# Side-chain swaps in a minibinder against a DUF306 protein

The target was a DUF306 domain-containing protein from unclassified Armatimonadota.

Target sequence: MAPMPWMLSLAALLAAGLLGGCTRSQPFIGKWQGERTDILKGDESPTANTLRIVEVEIKRDGTFVYTSAGFPATGTFRPGNGGLLLDVKEVMGRSIESMGSSAVSQFRPLEVRRVDDTTIEIRDPGGVDRSWIQLKKVAEPATSP

Starting binder: NAKKKILKVMQRIRDHNKKYPGKVDSELIKLFAELLELYIEFVEENKDDKDDEEVKAITRIVKFFFRIFLIILYYEINN

Modelled complex:
């Protein structure tokens, strides 16, 4: 009974398979940008265009930065709902957990789903507008143009 | 026109945030106070048009700004 090295190897493979949940986030890694379509319809001014911009960066270290109208929200992400859940930890650099359960309940995880290789969608199920916002993958910026 | 003034104030808030990331100063607080006054005026101007899609869209983004403002105020009071 003592020599069961293959069973330990199988346990290691199963554990590696369970840890393979990190690979489920790989299609989401990168910078993504889009525009809300529900605000300032028909207004093409530079003001309206910048206010519609939504950005998210999903990083390999398990963190994200979400920016809407210049307000950064940061935190960590995890697999969920067939995509990612983004757990907001700070807004404008300020910890929401330090503000108590009432404030925390207003920042439900952001939901991210994959559409294709260049497109994801994000929504805020705790917000007044819970619709999906389409984001396109940001190409690596060229240093010349 | 309250709508145009709201957009300008939100742009100034966004520009402040871009130039001074995470900074909460008296200028930012004054801009949020101005936004509140303009939103009250906007609601009055549009009280008969609550179901208009443009009115609802502006209301959504203004409420987003106030949600952030309330969080900032709560943090500053408790810290």
């Amino acid at each position: 009974m003592a020599p069961m090295p293959w069973m330990l190897s199988l346990a290691a493979l199963l554990a590696a398979g369970l840890l393979g949940g990190c690979t489920r986030s790989q299609p989401f890694i990168g910078k993504w940008q889009g525009e809300r379509t529900d605000i300032l319809k028909g207004d093409e001014s530079p003001t309206a265009n910048t206010l519609r911009i939504v950005e998210v960066e999903i990083k390999r270290d398990g963190t994200f930065v979400y920016t809407s109208a210049g307000f950064p929200a940061t935190g960590t992400f995890r697999p969920g709902n067939g995509g990612l859940l983004l757990d907001v930890k700070e807004v404008m650099g300020r910890s929401i957990e330090s503000m108590g359960s009432s404030a925390v309940s207003q920042f439900r995880p952001l939901e991210v789903r994959r559409v294709d290789d260049t497109t994801i969608e994000i929504r805020d199920p705790g917000g007044v507008d819970r619709s999906w916002i389409q984001l396109k993958k940001v190409a690596e910026p060229a240093t010349s143009p | 026109n309250a709508k145009k003034k709201i957009l300008k104030v939100m742009q100034r808030i966004r520009d402040h945030n871009k130039k001074y990331p995470g900074k909460v100063d008296s200028e930012l607080i004054k801009l949020f106070a101005e936004l509140l006054e303009l939103y009250i005026e906007f609601v009055e101007e549009n009280k008969d048009d609550k179901d208009d899609e443009e009115v609802k869209a502006i209301t959504r983004i203004v409420k987003f700004f106030f949600r952030i403002f309330l969080i900032i105020l709560y943090y500053e009071i408790n810290n």

Every structure and binding outcome here was computed, and none was measured.

## I40D, A57F and I71V

The first candidate combined three swaps in the binder. I40, in helix 2, had no consistent contact with the target. In helix 3, A57 lay against target I39, and I71 against target M99 and F107.

Predicted binding went down relative to the starting design, which remained the reference. The candidate could not be placed reliably on the target. A new charge at position 40 might have unsettled the binder's fold, but the three effects could not be separated.

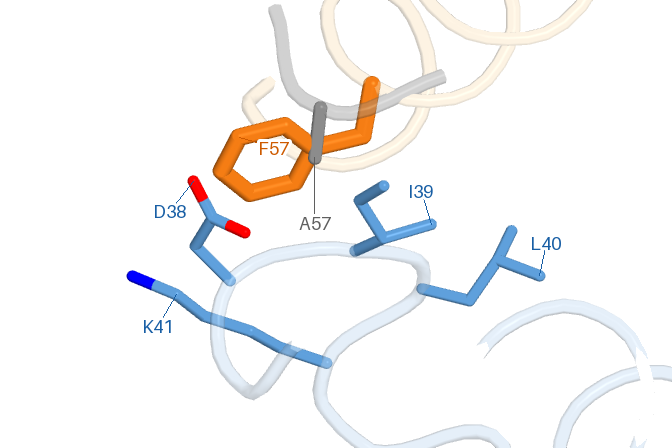
Binder A57F beside target D38, I39, L40 and K41, with the old side chain gray, the new one orange and target residues blue. Each close-up shows one of several predicted models, with close polar atoms joined by dashes; only those that persist from model to model count as bonds in the text.

## R14I

Binder R14, in helix 1, rested against target T50 and A69. On this prediction, R14I would make binding stronger, and the candidate became the reference.

The isoleucine kept T50 and met target L51 in place of A69, while binder Q11 gained a hydrogen bond to target T47. Arginine had formed no salt bridge here, so a compact hydrocarbon probably suited this partly nonpolar patch better.

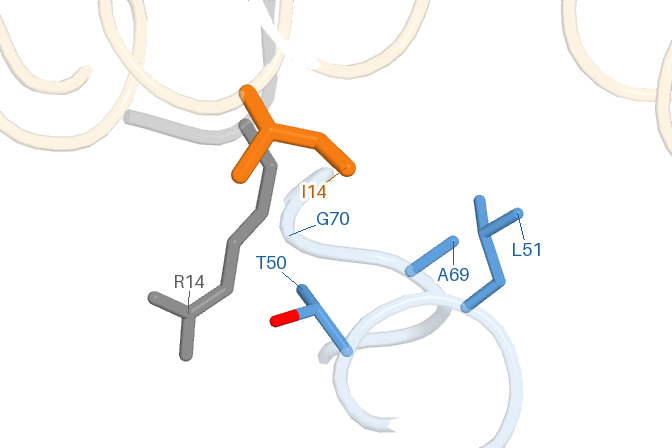
Binder R14I with target T50, L51, A69 and G70.

## A57F

Binder A57 now only grazed target D38, I39 and L40. The computed call for A57F alone was weaker binding, so alanine stayed.

The ring pressed against target I39 and L40, but binder I13 and F32 lost target F71, and binder V24 lost target R94. The added bulk may have shifted the binder, buying local contact at a cost elsewhere.

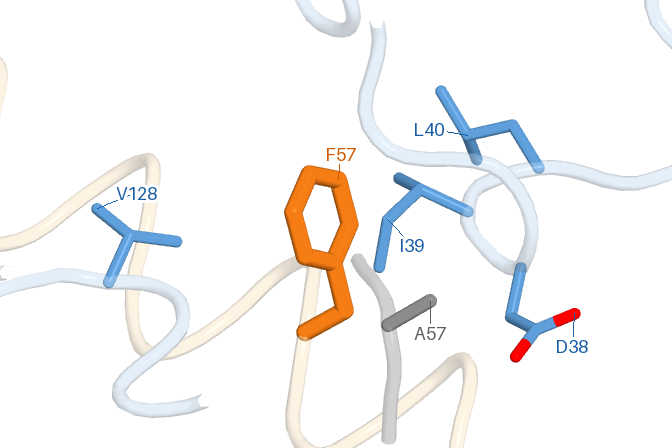
Binder A57F with target D38, I39, L40 and V128.

## I14Q, F64L and R67K

Binder I14 touched target T50 and L51, and binder F64 lay against target S68 and F71. Binder R67 formed a salt bridge with target D124 and a hydrogen bond to the backbone of target Q106. The triple variant's predicted affinity came out behind the reference, and it was set aside.

Binder Q14 hydrogen-bonded to the target A69 backbone but lost L51. The smaller L64 hardly reached the target, and K67 traded both of arginine's interactions for a hydrogen bond to the target G126 backbone. Any of these losses could have contributed.

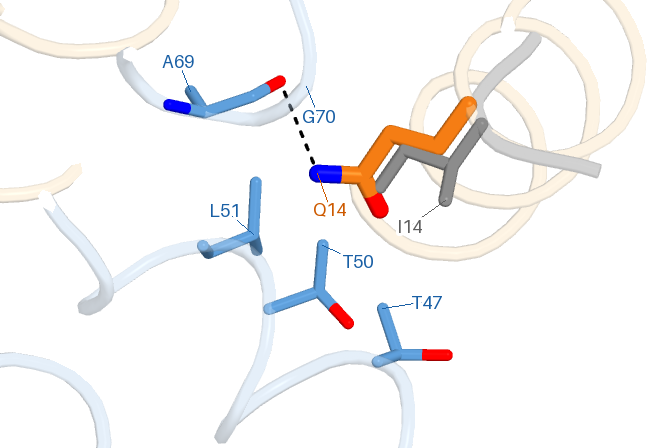
Binder I14Q with target T47, T50, L51, A69 and G70.

## I68V

Binder I68, in helix 3, leaned on target F71. With I68V, modelled binding moved in neither direction, and the reference stood. Valine still reached F71, suggesting that isoleucine's extra carbon added little.

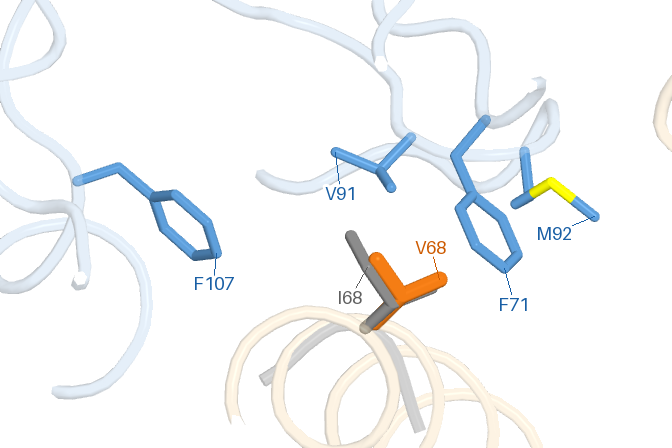
Binder I68V with target F71, V91, M92 and F107.

## E54D

Binder E54, in helix 3, just brushed target L40. E54D left predicted binding flat and was not kept. Aspartate only skimmed target L40 and K41, so shortening the side chain while retaining its charge apparently changed little.

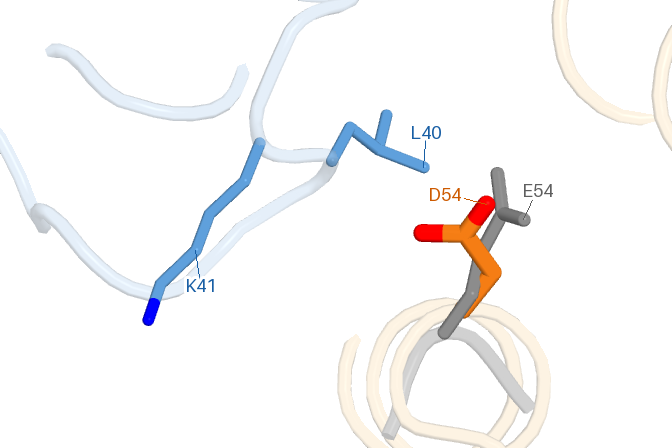
Binder E54D with target L40 and K41.

## L28V

Binder L28, in helix 2, made marginal contact with target M92. L28V was expected to make binding no different, so leucine stayed.

Valine had no lasting target contact. Binder I14 and I72 picked up target F71 and R94, respectively, while binder F32 and V24 let go of them, exchanges that may have cancelled out.

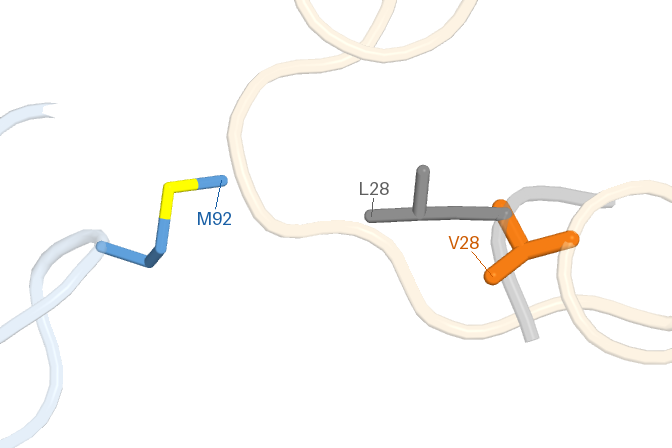
Binder L28V with target M92.

## E76K

Binder E76, near the end of helix 3, formed a salt bridge with target R94. The prediction for E76K was reduced binding, and the swap was dropped.

Lysine found no steady partner, and binder F32 lost target F71. Reversing the charge probably replaced attraction to R94 with repulsion.

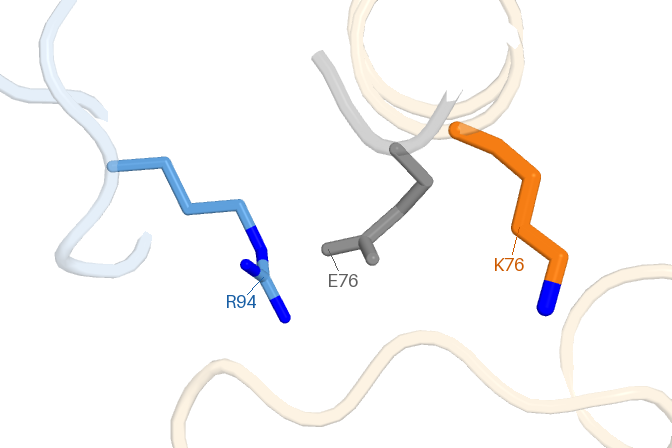
Binder E76K with target R94.

## I71V

Binder I71 sat against target M99 and F107. On its own, I71V came out ahead in predicted affinity and entered the reference.

Valine kept both partners and added target V91, while binder N78 gained a hydrogen bond to the target S98 backbone. A smaller side chain may have let the helix settle closer. The same swap had appeared in the first candidate, whose outcome had been a poor guide to its individual effect.

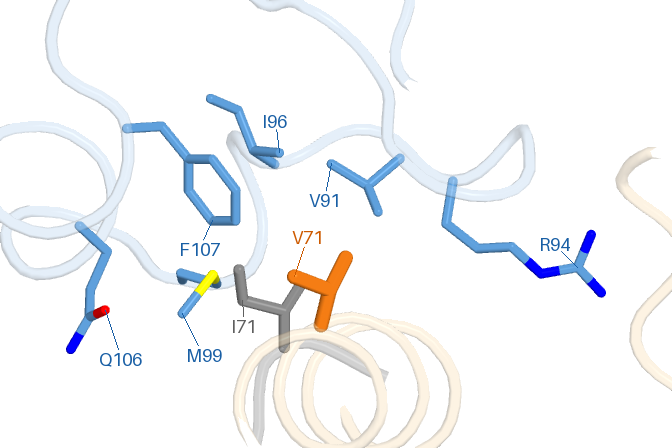
Binder I71V with target V91, R94, I96, M99, Q106 and F107.

## L7A, F65Y and Y75H

Binder L7 touched target T47, binder F65 touched target L51 and F71, and binder Y75 lay along target R94. Together, the swaps sent computed binding sharply upward, and all three were carried forward.

Binder A7 made only glancing contacts. Y65 kept target F71 and hydrogen-bonded to the target A69 backbone, while H75 kept target R94 and hydrogen-bonded to the target S95 backbone. Rings that both pack and satisfy backbone polar groups offered a plausible explanation, although no swap could be credited individually.

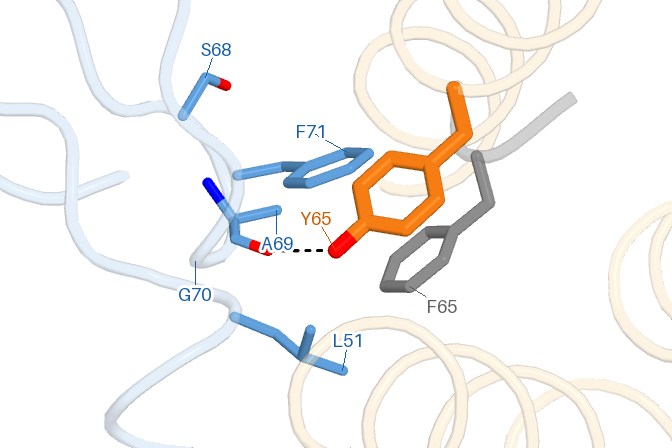
Binder F65Y with target L51, S68, A69, G70 and F71.

## R67G

Binder R67 lay against target Q106 and F107, retaining its hydrogen bond to the Q106 backbone and its salt bridge with target D124. R67G took predicted binding far below the reference and was discarded.

Glycine made none of these contacts, and it also tends to destabilize helices. Since lysine had missed the same partners earlier, arginine's reach and branched, charged tip probably mattered.

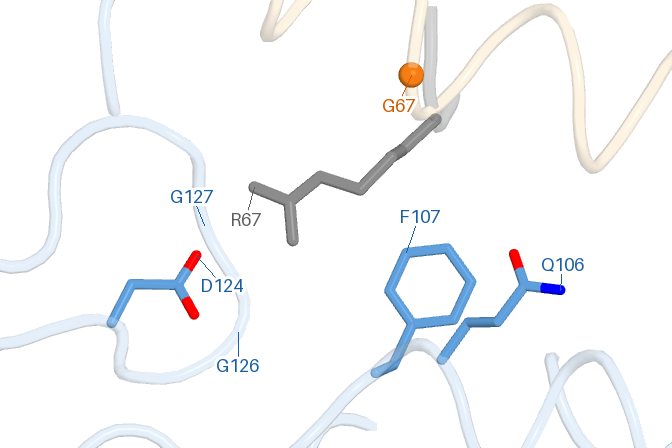
Binder R67G with target Q106, F107, D124, G126 and G127.

## M10F

Binder M10, in helix 1, rested on target L51. According to the model, M10F would make binding much weaker, so methionine stayed.

Phenylalanine still touched L51, but binder K3 lost target L40, and the backbone hydrogen bond between binder G22 and target R94 disappeared. The rigid ring may have displaced helix 1, although contacts were also gained and the size of the drop was not explained.

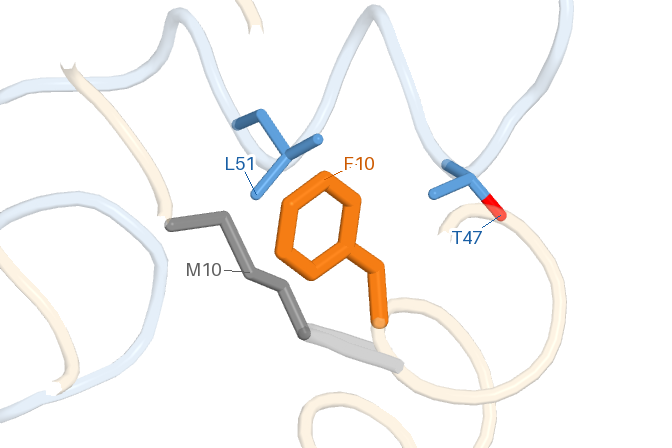
Binder M10F with target T47 and L51.

## M10S, E53R and L70D

Besides M10 on target L51, this candidate altered binder E53, which touched the like-charged target D38, and binder L70, which grazed target M99 and Q106. The computed call was a steep fall in binding, and nothing was kept.

Binder S10 scarcely reached L51, and R53 formed no salt bridge with D38. Binder D70 hydrogen-bonded to Q106, but binder F64 lost target F71. Lost nonpolar contact may have outweighed the new bond, with the blame impossible to assign to one swap.

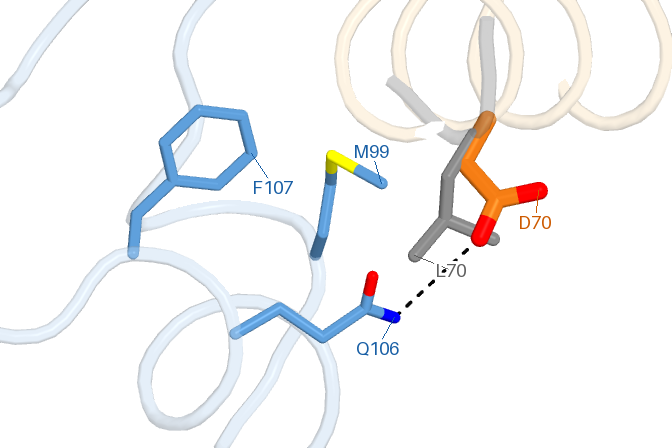
Binder L70D with target M99, Q106 and F107.

## V71M

Binder V71 nestled among target V91, M99 and F107. The V71M variant finished far behind in predicted affinity, and valine was retained.

Methionine kept M99 and F107 and reached target A103, but lost V91. Binder V24 and L28 also lost target R94 and M92, respectively. The order of valine, then isoleucine, then methionine suggested a site that preferred a short, branched side chain.

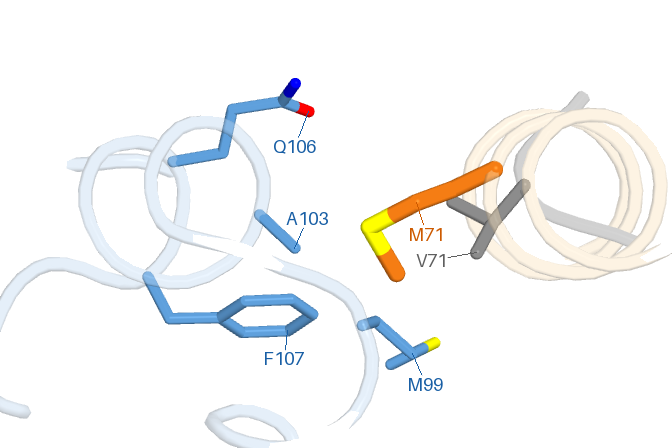
Binder V71M with target M99, A103, Q106 and F107, the old binder laid onto the new pose.

## E54R, I58A and Y74Q

Binder E54 now touched target D38 and hydrogen-bonded to the target L40 backbone, while binder I58 lay against target I39. Binder Y74 touched target M99 and hydrogen-bonded to the target S98 backbone. Modelled binding headed steeply downward with these swaps, and the reference held.

No dependable complex emerged, so new contacts could not be read. Disturbing both ends of helix 3 at once may have removed too much support.

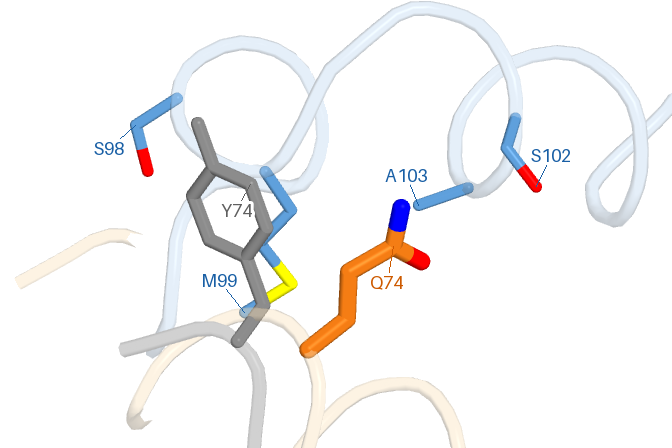
Binder Y74Q with target S98, M99, S102 and A103.

## K3E, R60L and Y65E

Binder K3 touched target L40, and binder R60 formed a salt bridge with target D129 near the like-charged target R36. Binder Y65 contacted target A69 and F71. Predicted binding was far lower than the reference's, and the candidate was set aside.

Its placement on the target was again uncertain. Removing a salt bridge and putting a charge beside F71 were plausible causes, but neither was tested alone.

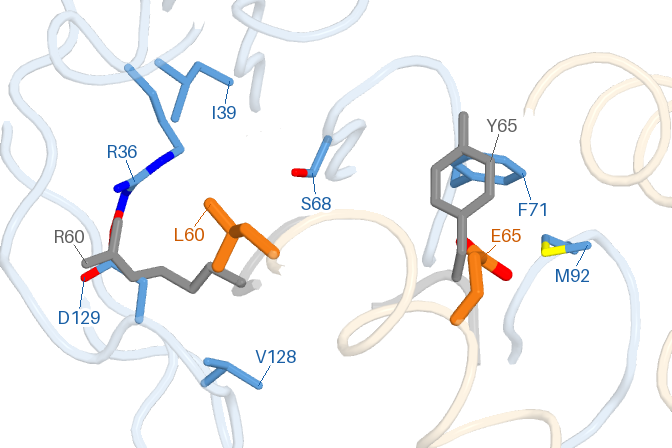
Binder R60L and Y65E with target R36, I39, S68, F71, M92, V128 and D129.

## The final design

The best design carried L7A, R14I, F65Y, I71V and Y75H. It had a confidently modelled interface and was predicted to bind far better than the starting binder.

Final binder: NAKKKIAKVMQRIIDHNKKYPGKVDSELIKLFAELLELYIEFVEENKDDKDDEEVKAITRIVKFYFRIFLVILYHEINN

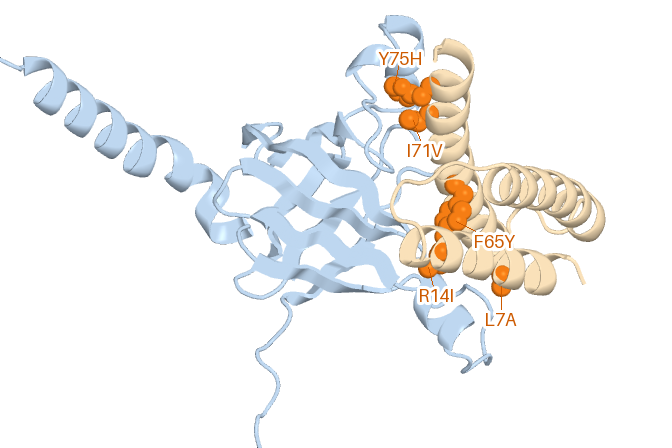
The whole final complex, with the target pale blue, the binder pale orange and side chains that differ from the start as orange spheres.

## What the predictions favored

The favored interface gathered binder I13, N17, F64, Y65 and I68 around target F71. Nonpolar side chains of the right size suited the flanking sites: methionine at binder position 10 against target L51, isoleucine at 14, alanine at 57 beside target I39, and valine at 71 among target V91, M99 and F107.

Among polar residues, the predictions favored binder R67 for target D124 and Q106, and glutamate over lysine at 76, although its salt bridge with target R94 was absent from the final model. Binder R60 paired with target D129, and Y65, Y74 and H75 hydrogen-bonded to the target backbone, but these were tested only in combinations.

Modest shortening at binder positions 28, 54 and 68 made little computed difference when tried. The predictions argued against extra bulk at 10, 57 and 71, removing the arginine at 67, and reversing the charge at 76.